Biochemist: The target is a DUF2911 domain-containing protein from Flavobacteriaceae.

Target sequence: MKNLNTTGIILILLMGLMVKQEIKAQSFNDPDNNPHDIVYYRPSEQTRPQIKVVYGRPAAHDNEVFGTQIPFGQIWKTGSNESTEIKFYCDVMFGNKFVKAGTYSLYTIPNKDYWIVILNGKTDTYGAHFYDPKYNVATIEVPAVKGQKMENFSIGFHSKSYGTQMVLAWAETRVRIPLYTEERLISKI

Starting minibinder: MSDDEEYARLYEELGEERQKLFKEFMESVKNGKSLSEEEYDEFFDKYGRIMIEEYRLARALLR

Predicted structure:
Amino acid sequence: MKNLNTTGIILILLMGLMVKQEIKAQSFNDPDNNPHDIVYYRPSEQTRPQIKVVYGRPAAHDNEVFGTQIPFGQIWKTGSNESTEIKFYCDVMFGNKFVKAGTYSLYTIPNKDYWIVILNGKTDTYGAHFYDPKYNVATIEVPAVKGQKMENFSIGFHSKSYGTQMVLAWAETRVRIPLYTEERLISKI
Amino acid sequence: MSDDEEYARLYEELGEERQKLFKEFMESVKNGKSLSEEEYDEFFDKYGRIMIEEYRLARALLR
């Protein structure tokens, strides 16, 4: 009787410890509220990528976005959660600005008819609060135009003879950023 | 006039042409011109061709 009682208590305690460990070992955070995505530009499917973008994709929920939720004239991290990150595997002309191969944060300043687009050398930041213009490497201006409604903020690429256009799309707003990656232009810079 | 002086003049002229085209394009957009995807693409193709010529001249000046 005494040994059985002690053995029973030990088994109950061991079972309790196993349950506690199992619960702790299997705990994970919930998924983020917004999708997080990676998009590549390749000149063709058979080549290595020239550009990679990593970004959050907030939803509009059928609302107007720019000029309301995202104020005009203010810096925006160009996505959700972490700042949007762009990697150039080769040197590029970003609009009219030469940019060396490397990884940059992408910031924008939305306006009604045009956006300012900024590449910044300080990466791994959260939100626009950590934006430091001292680390800007390129600042360009591009038109903002209307397009078909896009529920989630989206970044994509349209191939061109000179390289590509990076397209930013959200709600009814479209911004196109020319990226000149033609080999003879970039191979000796 | 030397080759370098001619290249410098052409570089400045192309730069002025490109900046004027961009300014006029952006003014039309800011005044409410609706752009099709084709018009947007055609403009930046033309803009980029001038810029590539400017870049080639700049490289020639640095030799």
């Amino acid at each position: 009787m005494k040994n059985l009682n002690t053995t029973g208590i030990i088994l109950i305690l061991l079972m309790g410890l196993m349950v506690k460990q199992e619960i702790k070992a299997q705990s994970f955070n919930d998924p983020d509220n917004n999708p997080h995505d990676i998009v590549y530009y390749r000149p063709s499917e058979q080549t290595r990528p020239q550009i990679k973008v990593v970004y959050g994709r907030p939803a509009a929920h059928d609302n107007e976005v720019f000029g309301t939720q995202i104020p005009f004239g203010q810096i925006w991290k160009t996505g959700s959660n972490e700042s949007t990150e762009i990697k150039f595997y080769c040197d590029v002309m970003f609009g009219n600005k030469f940019v060396k191969a490397g990884t940059y944060s992408l910031y924008t300043i939305p306006n009604k008819d045009y956006w300012i687009v900024i590449l910044n050398g300080k990466t791994d930041t959260y939100g626009a609060h950590f934006y430091d213009p001292k680390y800007n490497v390129a600042t360009i201006e591009v038109p903002a135009v209307k397009g078909q409604k896009m529920e989630n903020f989206s970044i994509g690429f349209h191939s061109k003879s000179y390289g590509t256009q990076m397209v930013l799309a959200w709600a009814e707003t479209r911004v196109r950023i020319p990226l000149y990656t033609e080999e003879r232009l970039i191979s000796k810079i | 006039m030397s080759d370098d002086e001619e290249y410098a003049r052409l570089y400045e002229e192309l730069g002025e042409e490109r900046q004027k085209l961009f300014k006029e394009f952006m003014e039309s957009v800011k005044n409410g011109k609706s752009l099709s995807e084709e018009e947007y693409d055609e403009f930046f193709d033309k803009y980029g061709r001038i810029m590539i010529e400017e870049y080639r001249l700049a490289r020639a000046l640095l030799r």

All structures and effects on binding here are a model's predictions, presumably reasonable but not measured.

What does D4K do to the binder?

Structural biologist: D4, in helix 1, has no lasting contact with the target. The mutant ranks level with the parent, which stays. Lysine makes no stable contact either.

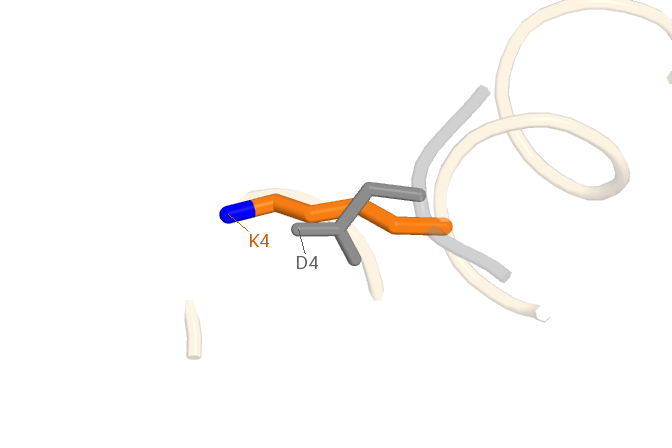
D4K, with the old side chain gray and the new one orange; target residues, blue in other close-ups, are too distant to be drawn. Only one of the repeated predictions is pictured each time, with dashes for its possible hydrogen bonds; the discussion ignores those that don't recur across predictions.

Biochemist: And M26D?

Structural biologist: M26 rests against target Y114, E141, V142 and P143. The substitution is expected to reduce affinity and is dropped. Aspartate loses these contacts, probably because it is short and shares E141's charge.

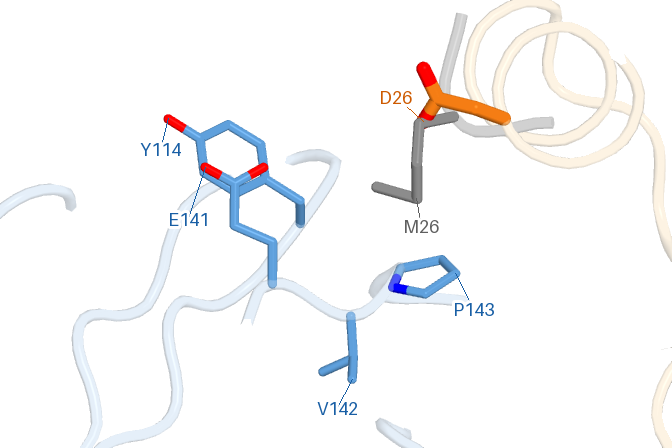
M26D with target Y114, E141, V142 and P143.

Biochemist: What about F44Y, in helix 2?

Structural biologist: F44 touches target P143 and P178, and its backbone hydrogen-bonds to Y180. This mutant ranks better and becomes the parent. Tyrosine trades P143 for Y162 and keeps the rest; its hydroxyl may suit the partly polar surroundings.

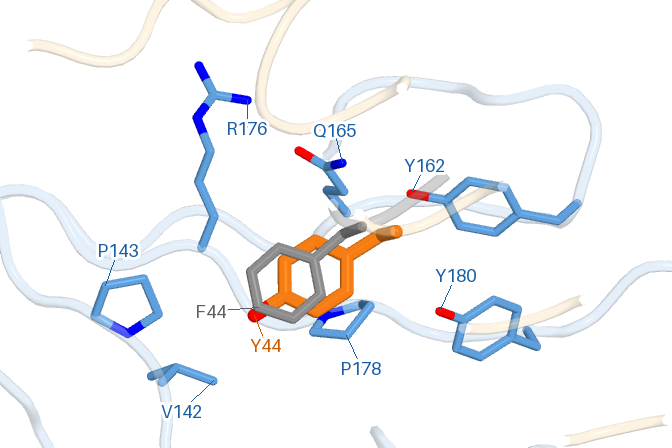
F44Y among target P143, Y162, R176, P178 and Y180.

Biochemist: How does E37Q/Y40S fare?

Structural biologist: E37 hydrogen-bonds to target H158 and pairs with K160, while Y40 lies against P143 and R176. The mutant scores far below the parent. The binder shifts, Q37 only grazes target R176, and S40 loses contact. Losing the charge, the bulk or both could be responsible.

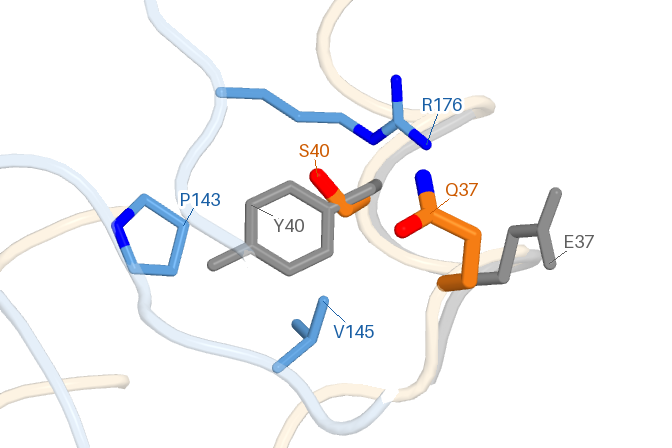
E37Q/Y40S near target P143, V145 and R176.

Biochemist: And K30D/D41E?

Structural biologist: K30 touches target D113, and D41 touches target K160. The ranking hardly moves, so the parent stays. In a shifted pose, E41 forms salt bridges with target K160 and R176, perhaps offset by repulsion between D30 and target D113.

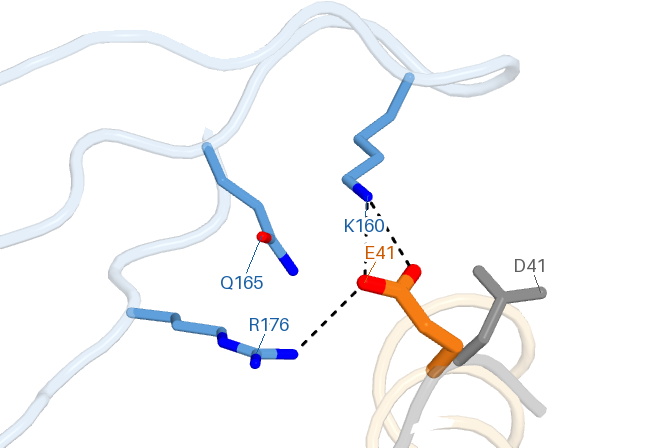
D41E with target K160, Q165 and R176.

Biochemist: What happens with F43Y/R49K?

Structural biologist: Neither original residue steadily touches the target. The calculation favors the pair, and both carry forward. Y43 reaches target P143, while K49 stays out of contact. The binder also shifts, bringing its R18 to target N96 and its F22 to P143. That reseating may help, but neither substitution is tested alone.

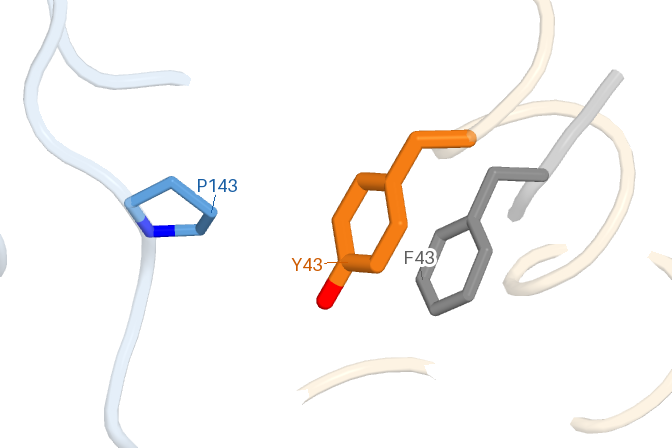
F43Y beside target P143.

Biochemist: What about G48Q/M51Q?

Structural biologist: G48 just brushes target Y162, and M51 lies against M93, G95, Y162 and P178 through Y180. The mutant is expected to enhance affinity and becomes the parent. Q48 hydrogen-bonds to target Q165 and the backbone of T164 and L179; Q51 bonds to the target backbone at M93, G95 and P178. Glutamine both donates and accepts hydrogen bonds, which plausibly suits exposed backbone, though the credit cannot be divided.

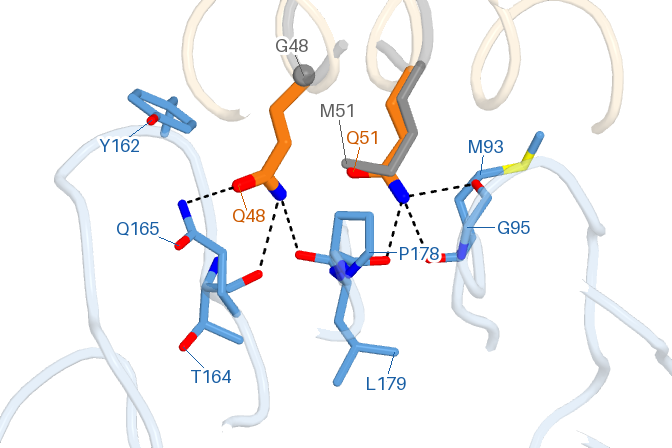
G48Q/M51Q with target M93, G95, T164, Q165, P178 and L179.

Biochemist: And F25N/D41K?

Structural biologist: F25 leans on target P143; D41 hydrogen-bonds to target H158 and pairs with R176. This one is inferior by the score. N25 scarcely reaches P143, and K41 lies against target Y162 instead of the old partners. Salt bridges from binder E37 and D45 also vanish. Reduced packing and a positive charge near basic target residues could each hurt.

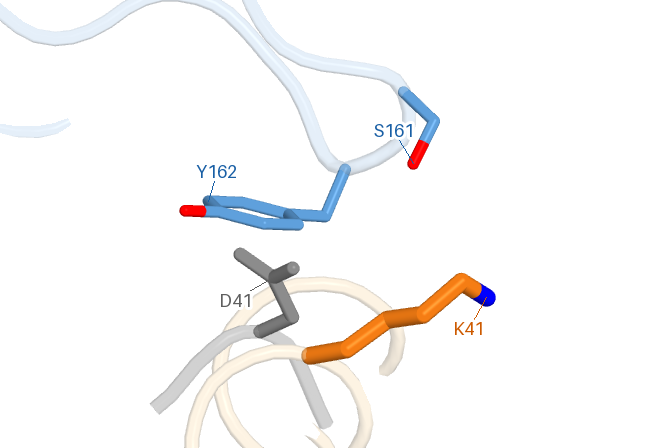
D41K beside target S161 and Y162.

Biochemist: How about Y43I/Y55N?

Structural biologist: Y43 touches target P143, and Y55 covers target V92, M93, F98, Y180 and E182. The mutant ranks far worse. It cannot be placed reliably on the target, so new contacts are unknown; lost aromatic packing is a plausible cause.

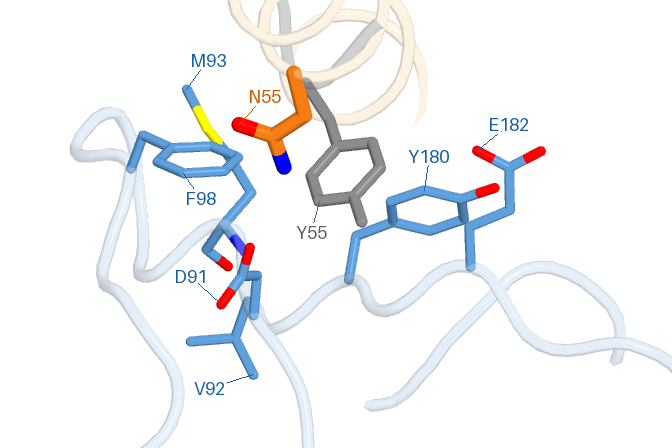
Y55N overlaid on the parent's pose, with target V92, M93, F98, Y180 and E182.

Biochemist: What does Y47L/Q51E do?

Structural biologist: Y47 contacts target G95 and P178 and bonds to the N96 backbone; Q51 bonds to the target backbone at M93, G95 and P178. The mutant scores about the same and is not kept. L47 makes only glancing contact, but E51 hydrogen-bonds to target Y180 and the N96 backbone, which may compensate.

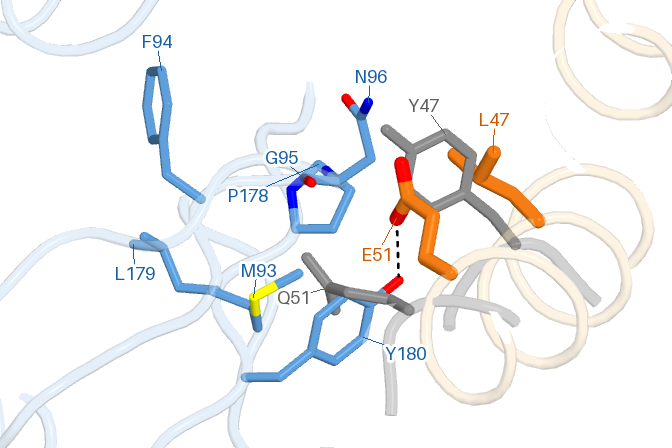
Y47L/Q51E with target M93, G95, N96, P178 and Y180.

Biochemist: And Y55V?

Structural biologist: Y55 spans the target patch around M93, F98 and Y180. The calculation strongly disfavors this substitution. Of the old partners, valine holds only Y180, and binder D41, Y43 and Q51 lose contacts too. The large ring apparently helps seat the whole helix.

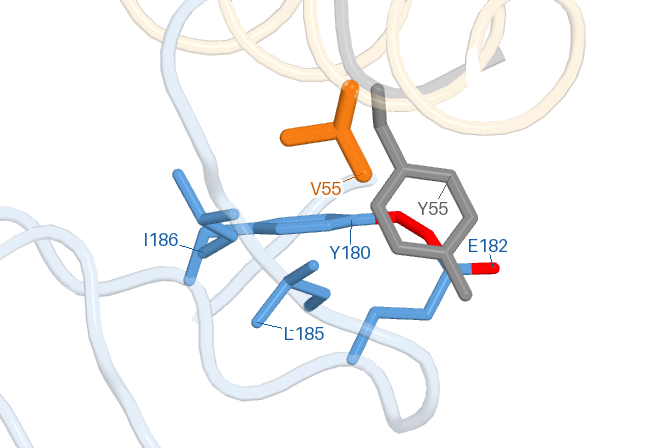
Y55V near target Y180, E182, L185 and I186.

Biochemist: What about Y11L/Y55F?

Structural biologist: Y11 skims target M93 and N96, and Y55 covers the patch just described. Predicted affinity is essentially unchanged, and the parent stays. L11 is out of contact, while F55 keeps all the tyrosine's partners and adds target D91. This suggests that the ring at 55 matters more than its hydroxyl.

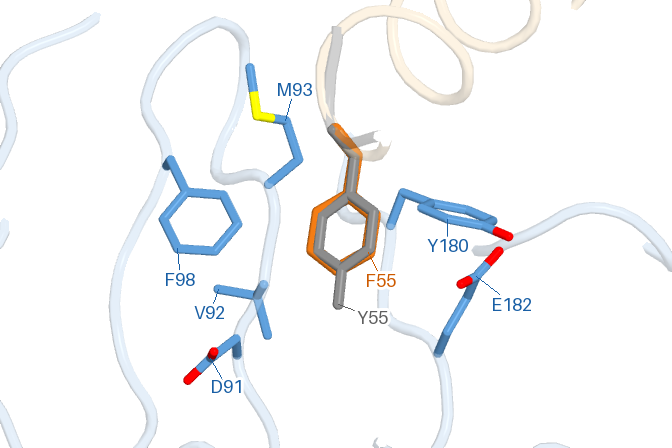
Y55F with target D91, V92, M93, F98, Y180 and E182.

Biochemist: And V29I/L62H?

Structural biologist: V29 touches target D113, and L62 touches target F98. The mutant ranks alongside the parent and is set aside. I29 makes only light contact and H62 none that lasts, so both positions may be peripheral.

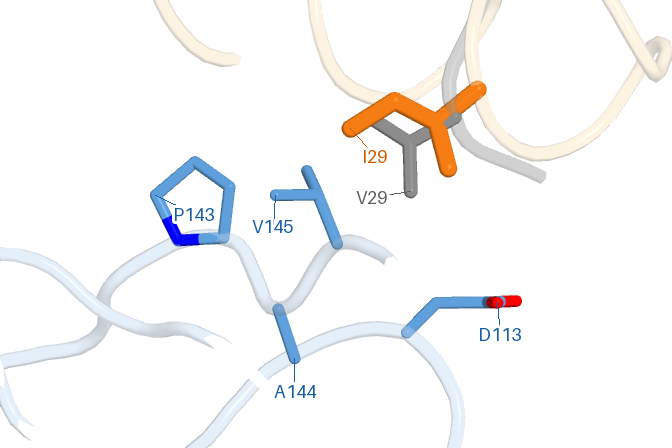
V29I near target D113, P143, A144 and V145.

Biochemist: How does Y40R/I52A fare?

Structural biologist: Y40 rests on target V145 and R176, and I52 on target Y180. The mutant is far inferior by the score, with no dependable pose to inspect. Arginine might repel R176, and alanine might leave a gap over Y180, but their effects cannot be separated.

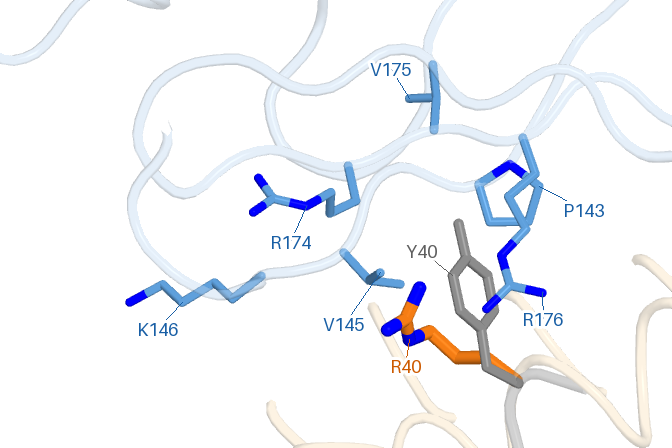
Y40R overlaid on the parent's pose, with target V145, K146, R174 and R176.

Biochemist: What about Y40L/Y44F?

Structural biologist: Y40 has those same partners. In this parent, Y44 lies against target Q165, R176 and P178 and hydrogen-bonds to the R176 backbone. The pair is expected to reduce affinity greatly. Both replacements preserve the packing, but F44 lacks the hydrogen bond, making the missing hydroxyl a suspect. Binder D41 and Y43 also lose contacts.

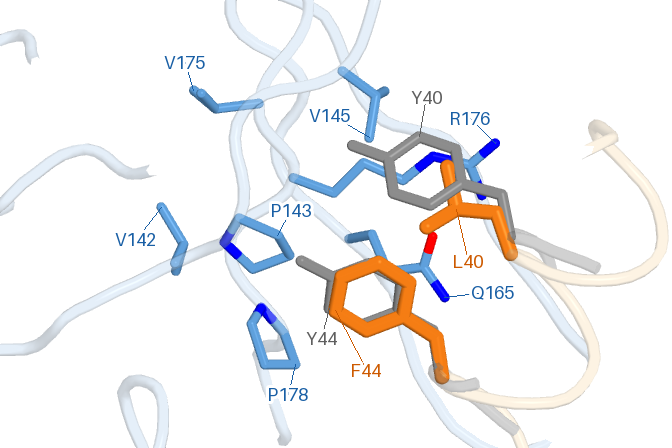
Y40L/Y44F with target V145, Q165, R176 and P178.

Biochemist: And Y40L/R56H?

Structural biologist: Y40 again starts on target V145 and R176, while R56 grazes target Y180 and E182. The mutant scores above the parent and replaces it. L40 contacts R176, and H56 settles against E182, though these contacts do not clearly explain the gain. Since leucine at 40 is tolerated here, Y44F probably causes the previous mutant's drop.

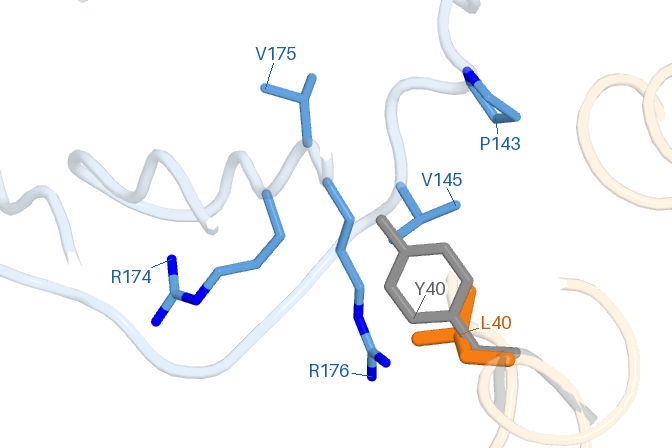
Y40L near target P143, V145 and R176.

Biochemist: Which design is best overall?

Structural biologist: The one carrying Y40L/F43Y/F44Y/G48Q/R49K/M51Q/R56H. It ranks far better than the start, and its interface is confidently predicted.

Final sequence: MSDDEEYARLYEELGEERQKLFKEFMESVKNGKSLSEEELDEYYDKYQKIQIEEYHLARALLR

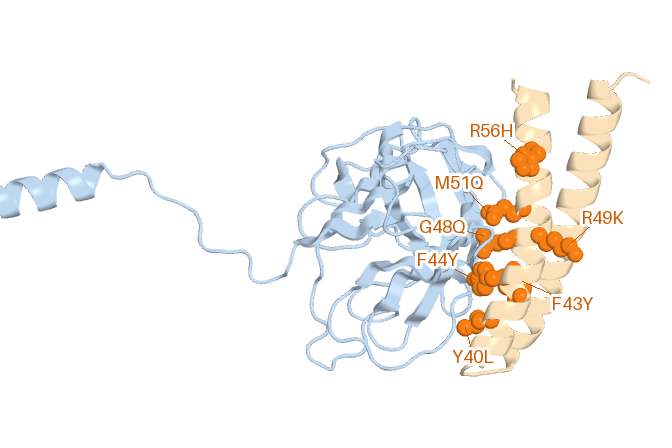
The final complex, with the target pale blue, the binder pale orange and side chains that differ from the start as orange spheres.

Biochemist: So what does this target want from a binder?

Structural biologist: The predictions favor a helix 2 that combines packing with hydrogen bonds to the target's backbone. That means tyrosine at 44, reaching target R176, and glutamines at 48 and 51, reaching the backbone around target T164, P178 and M93. Glutamate at 51 is tolerated alongside Y47L. Position 55 needs an aromatic ring, tyrosine or phenylalanine, over target M93, F98 and Y180.

The evidence around that core comes mostly from paired substitutions. It favors acidic side chains at binder 37 and 41, facing target K160 and R176, with leucine or tyrosine at 40, tyrosine at 43 and hydrophobic bulk at 52. On helix 1, nonpolar residues at 25 and 26 suit the surface around target P143.

The predictions argue against aspartate at 26 and a small side chain at 55. Less certainly, they also argue against removing the hydroxyl at 44, shrinking 40 to serine, or placing positive charge at 40 or 41.